This site posed a problem of mixed chemistry: a binder had to cover a greasy surface of methionines, leucines and aromatic rings while also satisfying the arginine and tyrosine hydroxyls set among them. The target was a lipocalin-like domain-containing protein from Spirosomataceae, and the binder was a 72-residue, three-helix miniprotein. All structures and binding outcomes described here were computed, and none was measured.

Target sequence: MKTMVLLVGLLGTLPGLSQSLVGTWKRTGTLINYQSGKTDDVQAMMTKSMPCTANITYEFTGNGLLKTKIPADCQQMMSAMAKLYADTRYSTSGNQITVVSPDPKLSPNSTYTYSVTGNTLIMTLTYADQPKMPNPTKAKTMVLTYQRQ

Starting binder: NMFIEDILADLFAHLLKEAEKNKSLGDDPYVEIAKQYAREQGIDDEDIETFAKQMVKMFMKFLEEKRKKRRR

Backbone model:
């Protein structure tokens, strides 16, 4: 009993969670690779059109929550969307992150492959592995880059 | 979806598909697509039109830059 409690306390995390992922991150890159071989870098345009998006932060907590913080100058536009995903959970298994929507019928769960190298997180959505994900432009992958804060 | 940027990118993907089918210069078809997208995402009725118009305005800037880059 005491050994089981100590082991749980020493780990301090739920099964399937990565310690290197825990922390606060900003999205710095969004790259869409199409089946045609074309590539769109949408991060720079998004930030140019809506500069406050550069200051959105995402926290992966040690207890499996994904918390989104919207800066004040984005609040009016983003508040409805933030409420849809405010209580988002995540889990990890190997090199995969699964994000679990509080209502998967409205917003399906998403699974990404990921890597953390120092202060850089890269997440890749492979559309062929996500058949319930809408894909009107025939994307092959979406590559998401984050910087630790 | 877990990230706000993914919602925006997903909406842009829907609008890009319409832009390829319809080389129209008008905004109205895009606003209707964005309204329907917002409804499906559960955005409150009183916010749908404002959200859709704001997103389409941002999308039209993106589309203009994309077409300018393609011509170069």
């Amino acid at each position: 009993m005491k050994t089981m409690v100590l082991l749980v306390g020493l780990l301090g995390t739920l099964p399937g969670l990565s310690q290197s992922l825990v922390g606060t991150w900003k999205r710095t890159g969004t790259l869409i690779n199409y089946q045609s071989g074309k590539t769109d870098d949408v991060q720079a345009m998004m930030t140019k059109s809506m500069p406050c998006t550069a200051n959105i932060t995402y926290e992966f907590t040690g207890n499996g929550l994904l918390k989104t913080k919207i800066p004040a100058d984005c609040q009016q536009m983003m508040s409805a969307m933030a409420k849809l995903y405010a209580d988002t959970r995540y889990s990890t298994s190997g090199n995969q992150i699964t994000v679990v929507s509080p209502d998967p019928k409205l917003s399906p769960n998403s699974t990404y492959t990921y890597s953390v190298t120092g202060n850089t997180l890269i997440m890749t959505l492979t559309y062929a592995d996500q058949p319930k994900m809408p894909n009107p432009t025939k994307a092959k992958t979406m590559v998401l880059t984050y910087q630790r804060q | 979806n877990m990230f706000i940027e993914d919602i925006l990118a997903d909406l842009f993907a829907h609008l890009l598909k319409e832009a390829e089918k319809n080389k129209s210069l008008g905004d109205d078809p895009y606003v209707e697509i964005a309204k329907q997208y917002a409804r499906e995402q559960g955005i409150d009725d009183e916010d749908i039109e404002t959200f859709a118009k704001q997103m389409v305005k941002m999308f039209m800037k993106f589309l203009e830059e994309k077409r300018k880059k393609r011509r170069r």

At the outset, the binder's Phe3 and Ile4 lay among hydrophobic target side chains, and its Glu5 and Asp6 met the target's Arg27, Tyr58 and Tyr112. Its third helix ran along the target's Met45, Met50, Met77 and Met81. Each variant was made from the current lead, initially this design, and compared with it.

## Variant 1: Gln41Leu

Binding was examined for the Gln41Leu variant, and the predicted result was parity with the current lead. Both side chains, in the binder's second helix, rested against the target's Leu84, so the greasier one found no new partner. Elsewhere, the binder's Phe3 lost touch with the target's Phe60. The mutation was not kept.

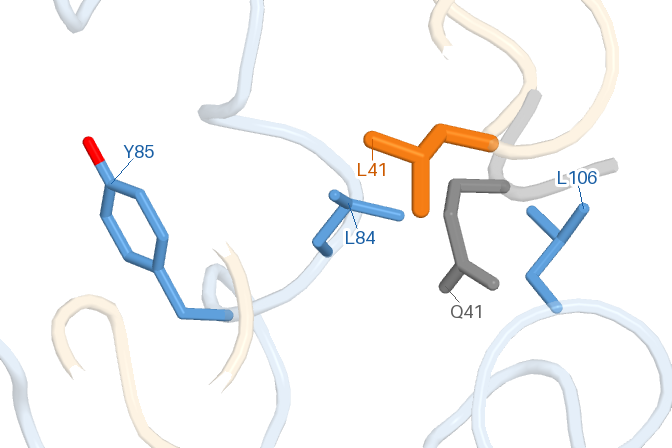
Gln41Leu near the target's Leu84, Tyr85 and Leu106, with the old side chain gray, the new one orange and target residues blue. Each close-up shows one of several predicted models, with close polar atoms joined by dashes; only those that persist from model to model count as bonds in the text.

## Variant 2: Ala13Leu

The takeaway for Ala13Leu was that predicted binding held steady. In the first helix, alanine had touched the target's Thr137, whereas leucine reached Ile32 and Tyr34. There was apparently room for the extra bulk but no net reward, and alanine stayed.

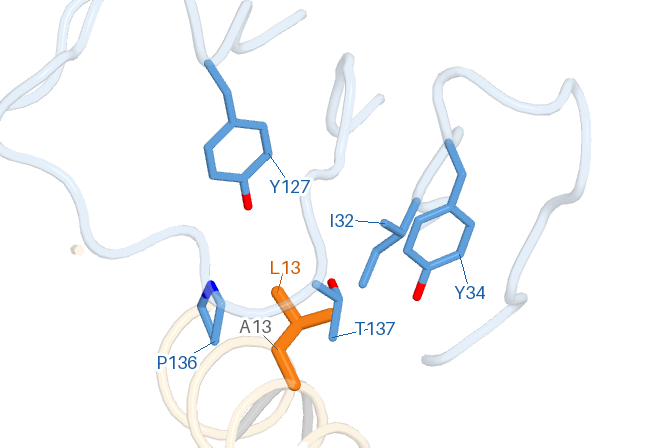
Ala13Leu with the target's Ile32, Tyr34 and Thr137.

## Variant 3: Met2Phe

With Met2Phe included, the binder was expected to track the current lead closely. This residue in the N-terminal loop traded the target's Val99 for Ser110, a modest partner for an aromatic ring. The binder's Glu5 gained a salt bridge to the target's Arg27, but methionine was retained.

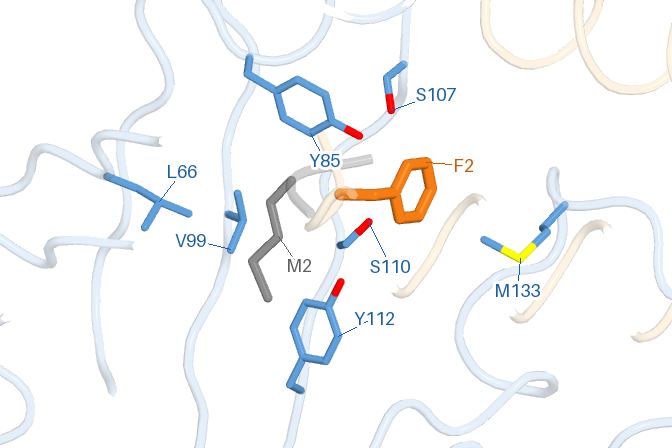
Met2Phe with the target's Val99, Ser110 and Tyr112.

## Variant 4: Phe62Arg and Arg70Leu

When Phe62Arg and Arg70Leu were assessed together, the modelled binder performed like the current lead. Both sat in the third helix. Arginine at 62 kept phenylalanine's contact with the target's Met45 but not with Val42. Leucine at 70 removed a positive charge near the target's Lys38 and found no steady partner. The individual effects could not be separated, and neither mutation was adopted.

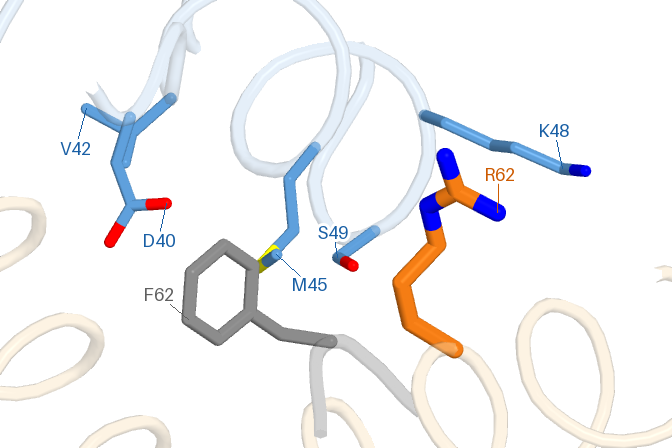
Phe62Arg with the target's Val42, Met45 and Lys48.

## Variant 5: Lys66His

Predicted affinity for Lys66His was unaltered. Late in the third helix, lysine had formed a salt bridge with the target's Asp40 while sitting near the like-charged Lys38. Histidine engaged neither steadily, so an attraction and a repulsion may have been removed together. The lead was unchanged.

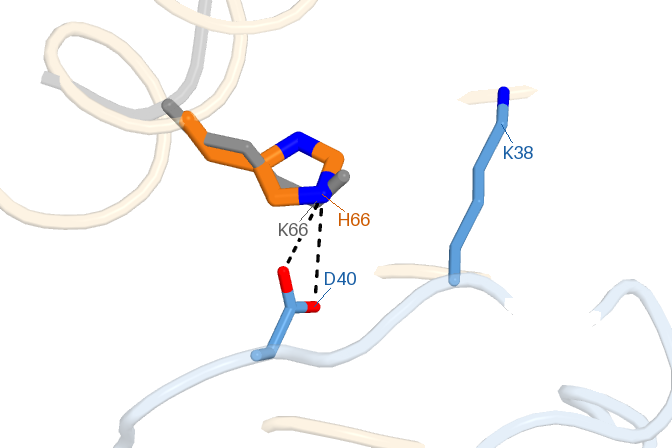
Lys66His with the target's Lys38 and Asp40.

## Variant 6: Phe62Tyr

For the Phe62Tyr variant, the computed result was a gain in binding over the current lead. Tyrosine kept the target's Met45, released Val42 and showed no hydrogen bond through its hydroxyl, so local contacts did not explain the gain.

Farther away, the backbone of the binder's Asn1 and Met2 acquired hydrogen bonds to the target's Pro108, Ser110 and Tyr85, while the binder's Ile4 lost its bond to the target's Tyr58. A shift in seating may have been responsible. This variant became the lead.

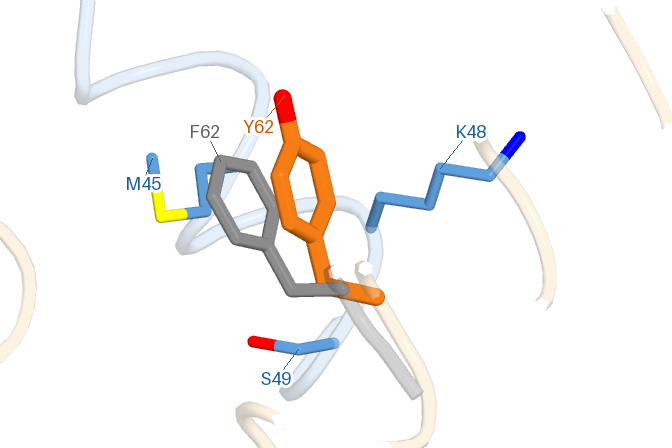
Phe62Tyr with the target's Met45, Lys48 and Ser49, the old binder laid onto the new pose.

## Variant 7: Glu40Val

The takeaway for Glu40Val was that predicted binding improved. In the binder's second helix, glutamate had only grazed the target's Leu106 and Pro134, whereas valine settled against Pro134. A compact nonpolar group plausibly suited the proline ring better than a carboxylate did. Backbone hydrogen bonds also formed from the binder's Ile4 and Gln41 to the target's Tyr58 and Ser107, respectively. Val40 joined Tyr62 in the lead.

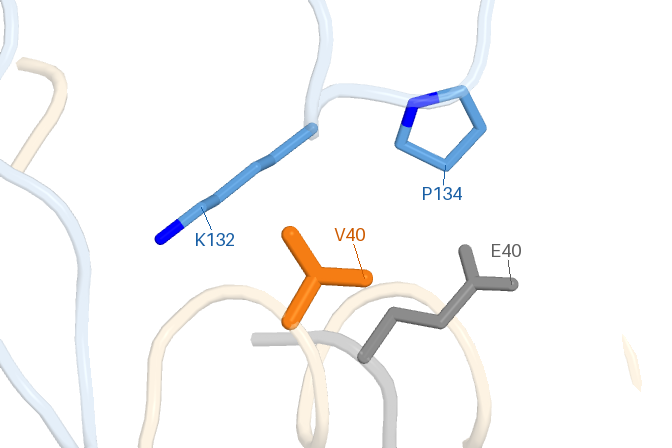
Glu40Val with the target's Lys132 and Pro134.

## Variant 8: Asp47Thr

With Asp47Thr included, the binder was expected to underperform the current lead by a wide margin. Aspartate, early in the third helix, had leaned on the target's Ala80 and formed a salt bridge with Lys83. Threonine lost the bridge and scarcely reached Ala80, and the recently gained Ile4 and Gln41 hydrogen bonds disappeared. Charge, shape or threonine's poor fit to helices could each have mattered. The mutation was rejected.

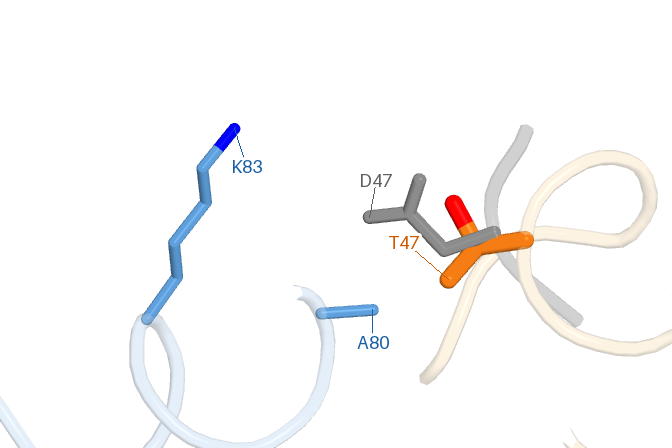
Asp47Thr with the target's Ala80 and Lys83.

## Variant 9: Asn1Asp

On assessment, Asn1Asp underperformed the current lead in predicted binding. The binder's first residue kept its backbone bonds to the target's Pro108 and Ser110 but lost its side-chain hydrogen bonds to Ser101 and Ser107. Aspartate cannot donate hydrogen bonds as an amide can, and its charge costs more to bury, either of which could explain the loss. Asparagine stayed.

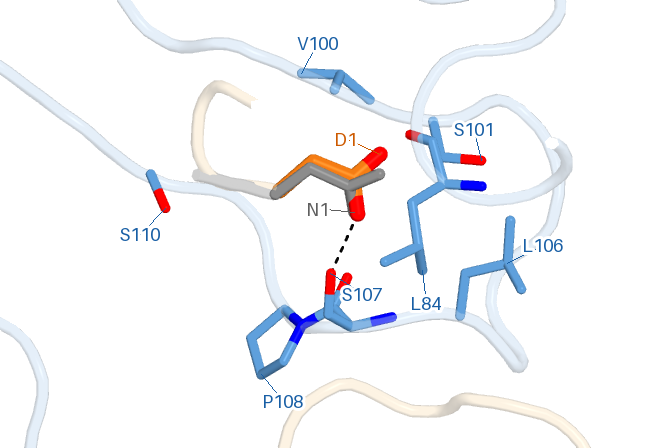
Asn1Asp with the target's Ser101, Ser107, Pro108 and Ser110.

## Variant 10: Asp47Asn

Predicted affinity for Asp47Asn was essentially unaltered. Asparagine preserved the contact with the target's Ala80 but gave up the Lys83 salt bridge, along with the same two distant hydrogen bonds that threonine had lost. Those losses alone therefore seemed insufficient to explain Asp47Thr, leaving side-chain shape or helix geometry as the likelier cause. The lead kept aspartate.

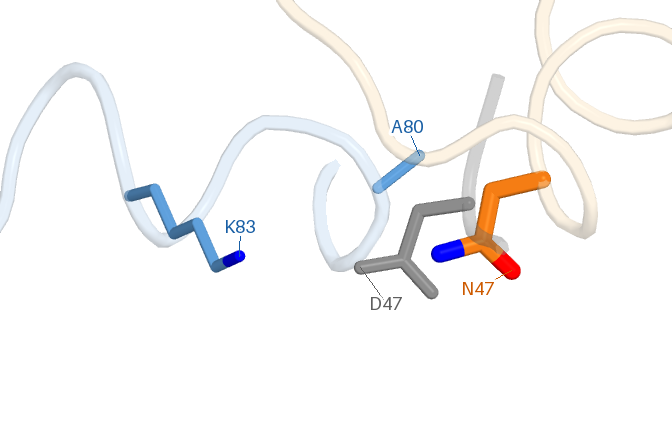
Asp47Asn with the target's Ala80 and Lys83.

## Variant 11: Ala9Val

Binding was examined for Ala9Val, and the prediction was a large loss relative to the current lead. Valine touched the target's Val42 just as alanine had, but neighbors in the first helix shifted. The binder's Asp10 lost its hydrogen bond to the target's Tyr127, and its Asp6 left the target's Leu144. The added bulk may have wedged the helix out of place, which new contacts around binder residues 3, 4 and 7 did not offset. Alanine was retained.

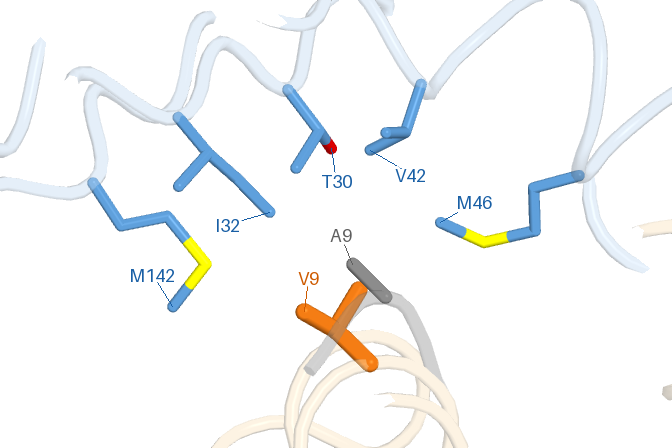
Ala9Val with the target's Thr30, Val42, Met46 and Met142.

## Variant 12: Asn1Asp and Ile7Met

The takeaway for Asn1Asp with Ile7Met was that predicted binding deteriorated sharply. Of the first residue's contacts, only the backbone bond to the target's Ser110 survived. Methionine at 7, in the first helix, kept the target's Met81 and added Leu84, while the binder's Met2 lost its backbone bond to the target's Tyr85. The drop exceeded that of Asn1Asp alone, suggesting that Ile7Met added harm in this pairing, though it was not tested singly. Both were discarded.

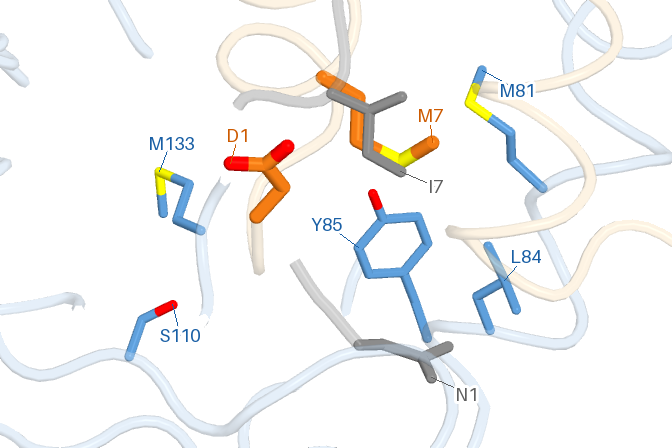
Asn1Asp and Ile7Met with the target's Met81, Leu84 and Ser110, the old binder laid onto the new pose.

## Variant 13: Tyr62Met

With Tyr62Met included, the binder was expected to stay level with the current lead. Methionine held the target's Met45 and also touched Ser49. Neither the ring nor the hydroxyl thus appeared essential, which fitted an indirect origin for tyrosine's earlier gain. Tyrosine remained.

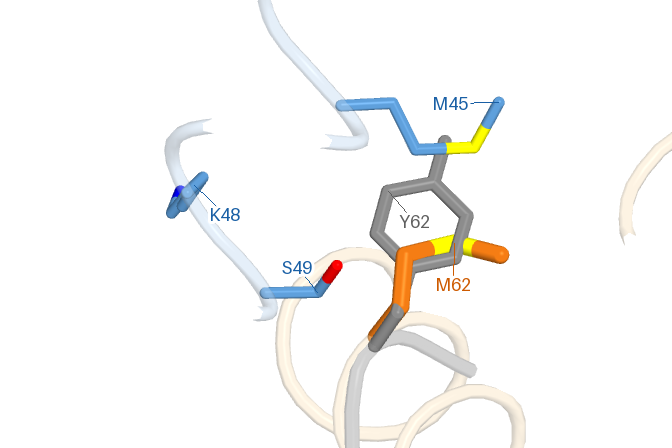
Tyr62Met with the target's Met45, Lys48 and Ser49.

## Variant 14: Gln41Leu

Assessed in a binder now carrying Val40 and Tyr62, Gln41Leu again performed like the current lead in predicted binding. The position exchanged its backbone hydrogen bond with the target's Ser107 for nonpolar contact with Met81. The trade was apparently even, and leucine was not kept.

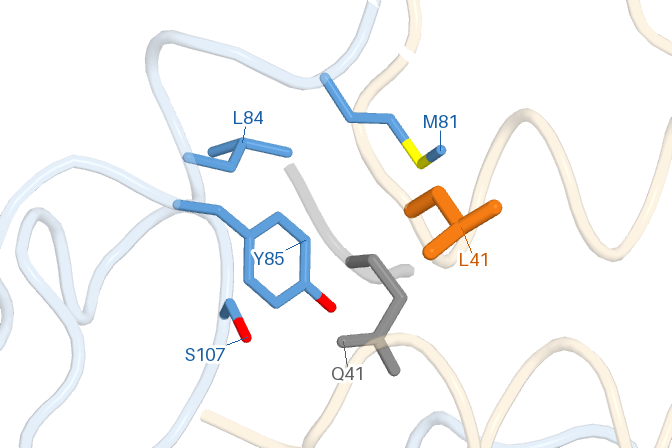
Gln41Leu with the target's Met81, Leu84 and Ser107.

## Variant 15: Ala9Met and Gln54Glu

Predicted affinity for Ala9Met with Gln54Glu was severely compromised. Methionine at 9 met the target's Met46 instead of Val42, while glutamate at 54, in the third helix, kept glutamine's contact with the target's Met77. The binder's N-terminus lost backbone bonds to the target's Pro108 and Tyr85. Crowding at 9 would agree with Ala9Val, but a new charge beside Met77 could also have contributed. Neither mutation was carried forward.

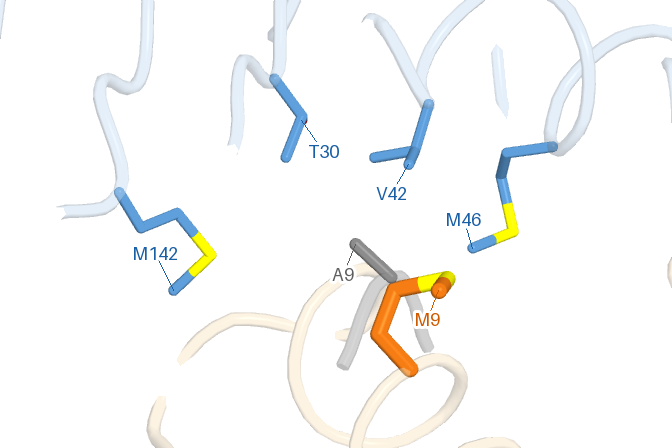
Ala9Met with the target's Val42, Met46 and Met142.

## Variant 16: Asp10Glu and Gln41Asn

For the variant combining Asp10Glu and Gln41Asn, the computed result was a gain in binding over the current lead. In the first helix, glutamate kept the hydrogen bond to the target's Tyr127 and, being one carbon longer, also reached Met142. Asparagine at 41 lost the bond to the target's Ser107 and only brushed that residue and Leu84. The binder's Ile43 gained contact with the target's Ala80. Neither mutation could be credited separately, and both were kept.

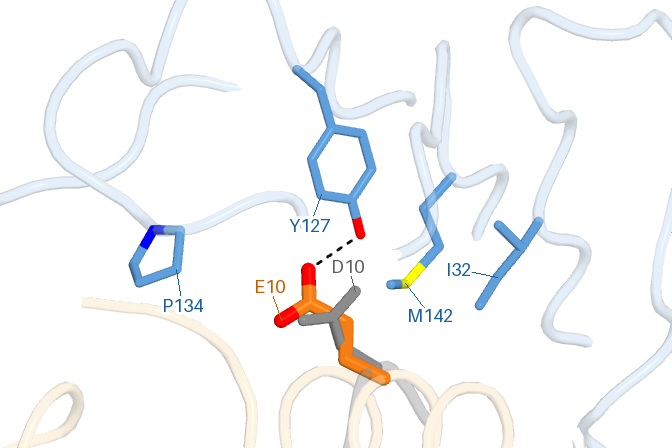
Asp10Glu with the target's Tyr127, Pro134 and Met142.

## What the predictions favored

The best design overall carried Asp10Glu, Glu40Val, Gln41Asn and Phe62Tyr. It was predicted to bind far better than the start, with a confidently modelled interface.

Final binder: NMFIEDILAELFAHLLKEAEKNKSLGDDPYVEIAKQYARVNGIDDEDIETFAKQMVKMFMKYLEEKRKKRRR

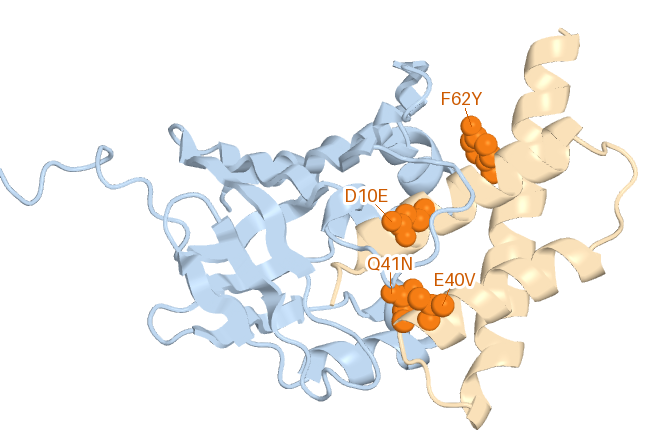
The whole final complex, with the target pale blue, the binder pale orange and side chains differing from the start as orange spheres.

The binder's N-terminus and first helix carried much of the interface. Its Phe3 sat among the target's Tyr58, Phe60, Leu66 and Met123, and its Ile4 against the target's Ile70, Met78 and Met81. The acidic Glu5 and Asp6 paired with the target's Arg27 and hydrogen-bonded to Tyr58 and Tyr112, respectively. Binder residues Leu8, Phe12, Phe51, Met55 and Met58 covered the target's helical, methionine-rich face. None of these positions was varied, so their roles rested on the modelled structure alone.

Among the binder positions tested, the predictions favored a neutral amide at 1 for the target's serines, alanine at 9, and a compact hydrophobe at 40 against the target's Pro134. Glutamate at 10, bonded to the target's Tyr127, was favored in combination with asparagine at 41. Position 47 accepted aspartate or asparagine against the target's Ala80, and 62 did best with tyrosine or methionine against the target's Met45.

Larger or greasier residues at 2, 13 and 41 brought no predicted benefit. The substitutions to avoid, by these predictions, were aspartate at 1, threonine at 47, and valine or probably other added bulk at 9.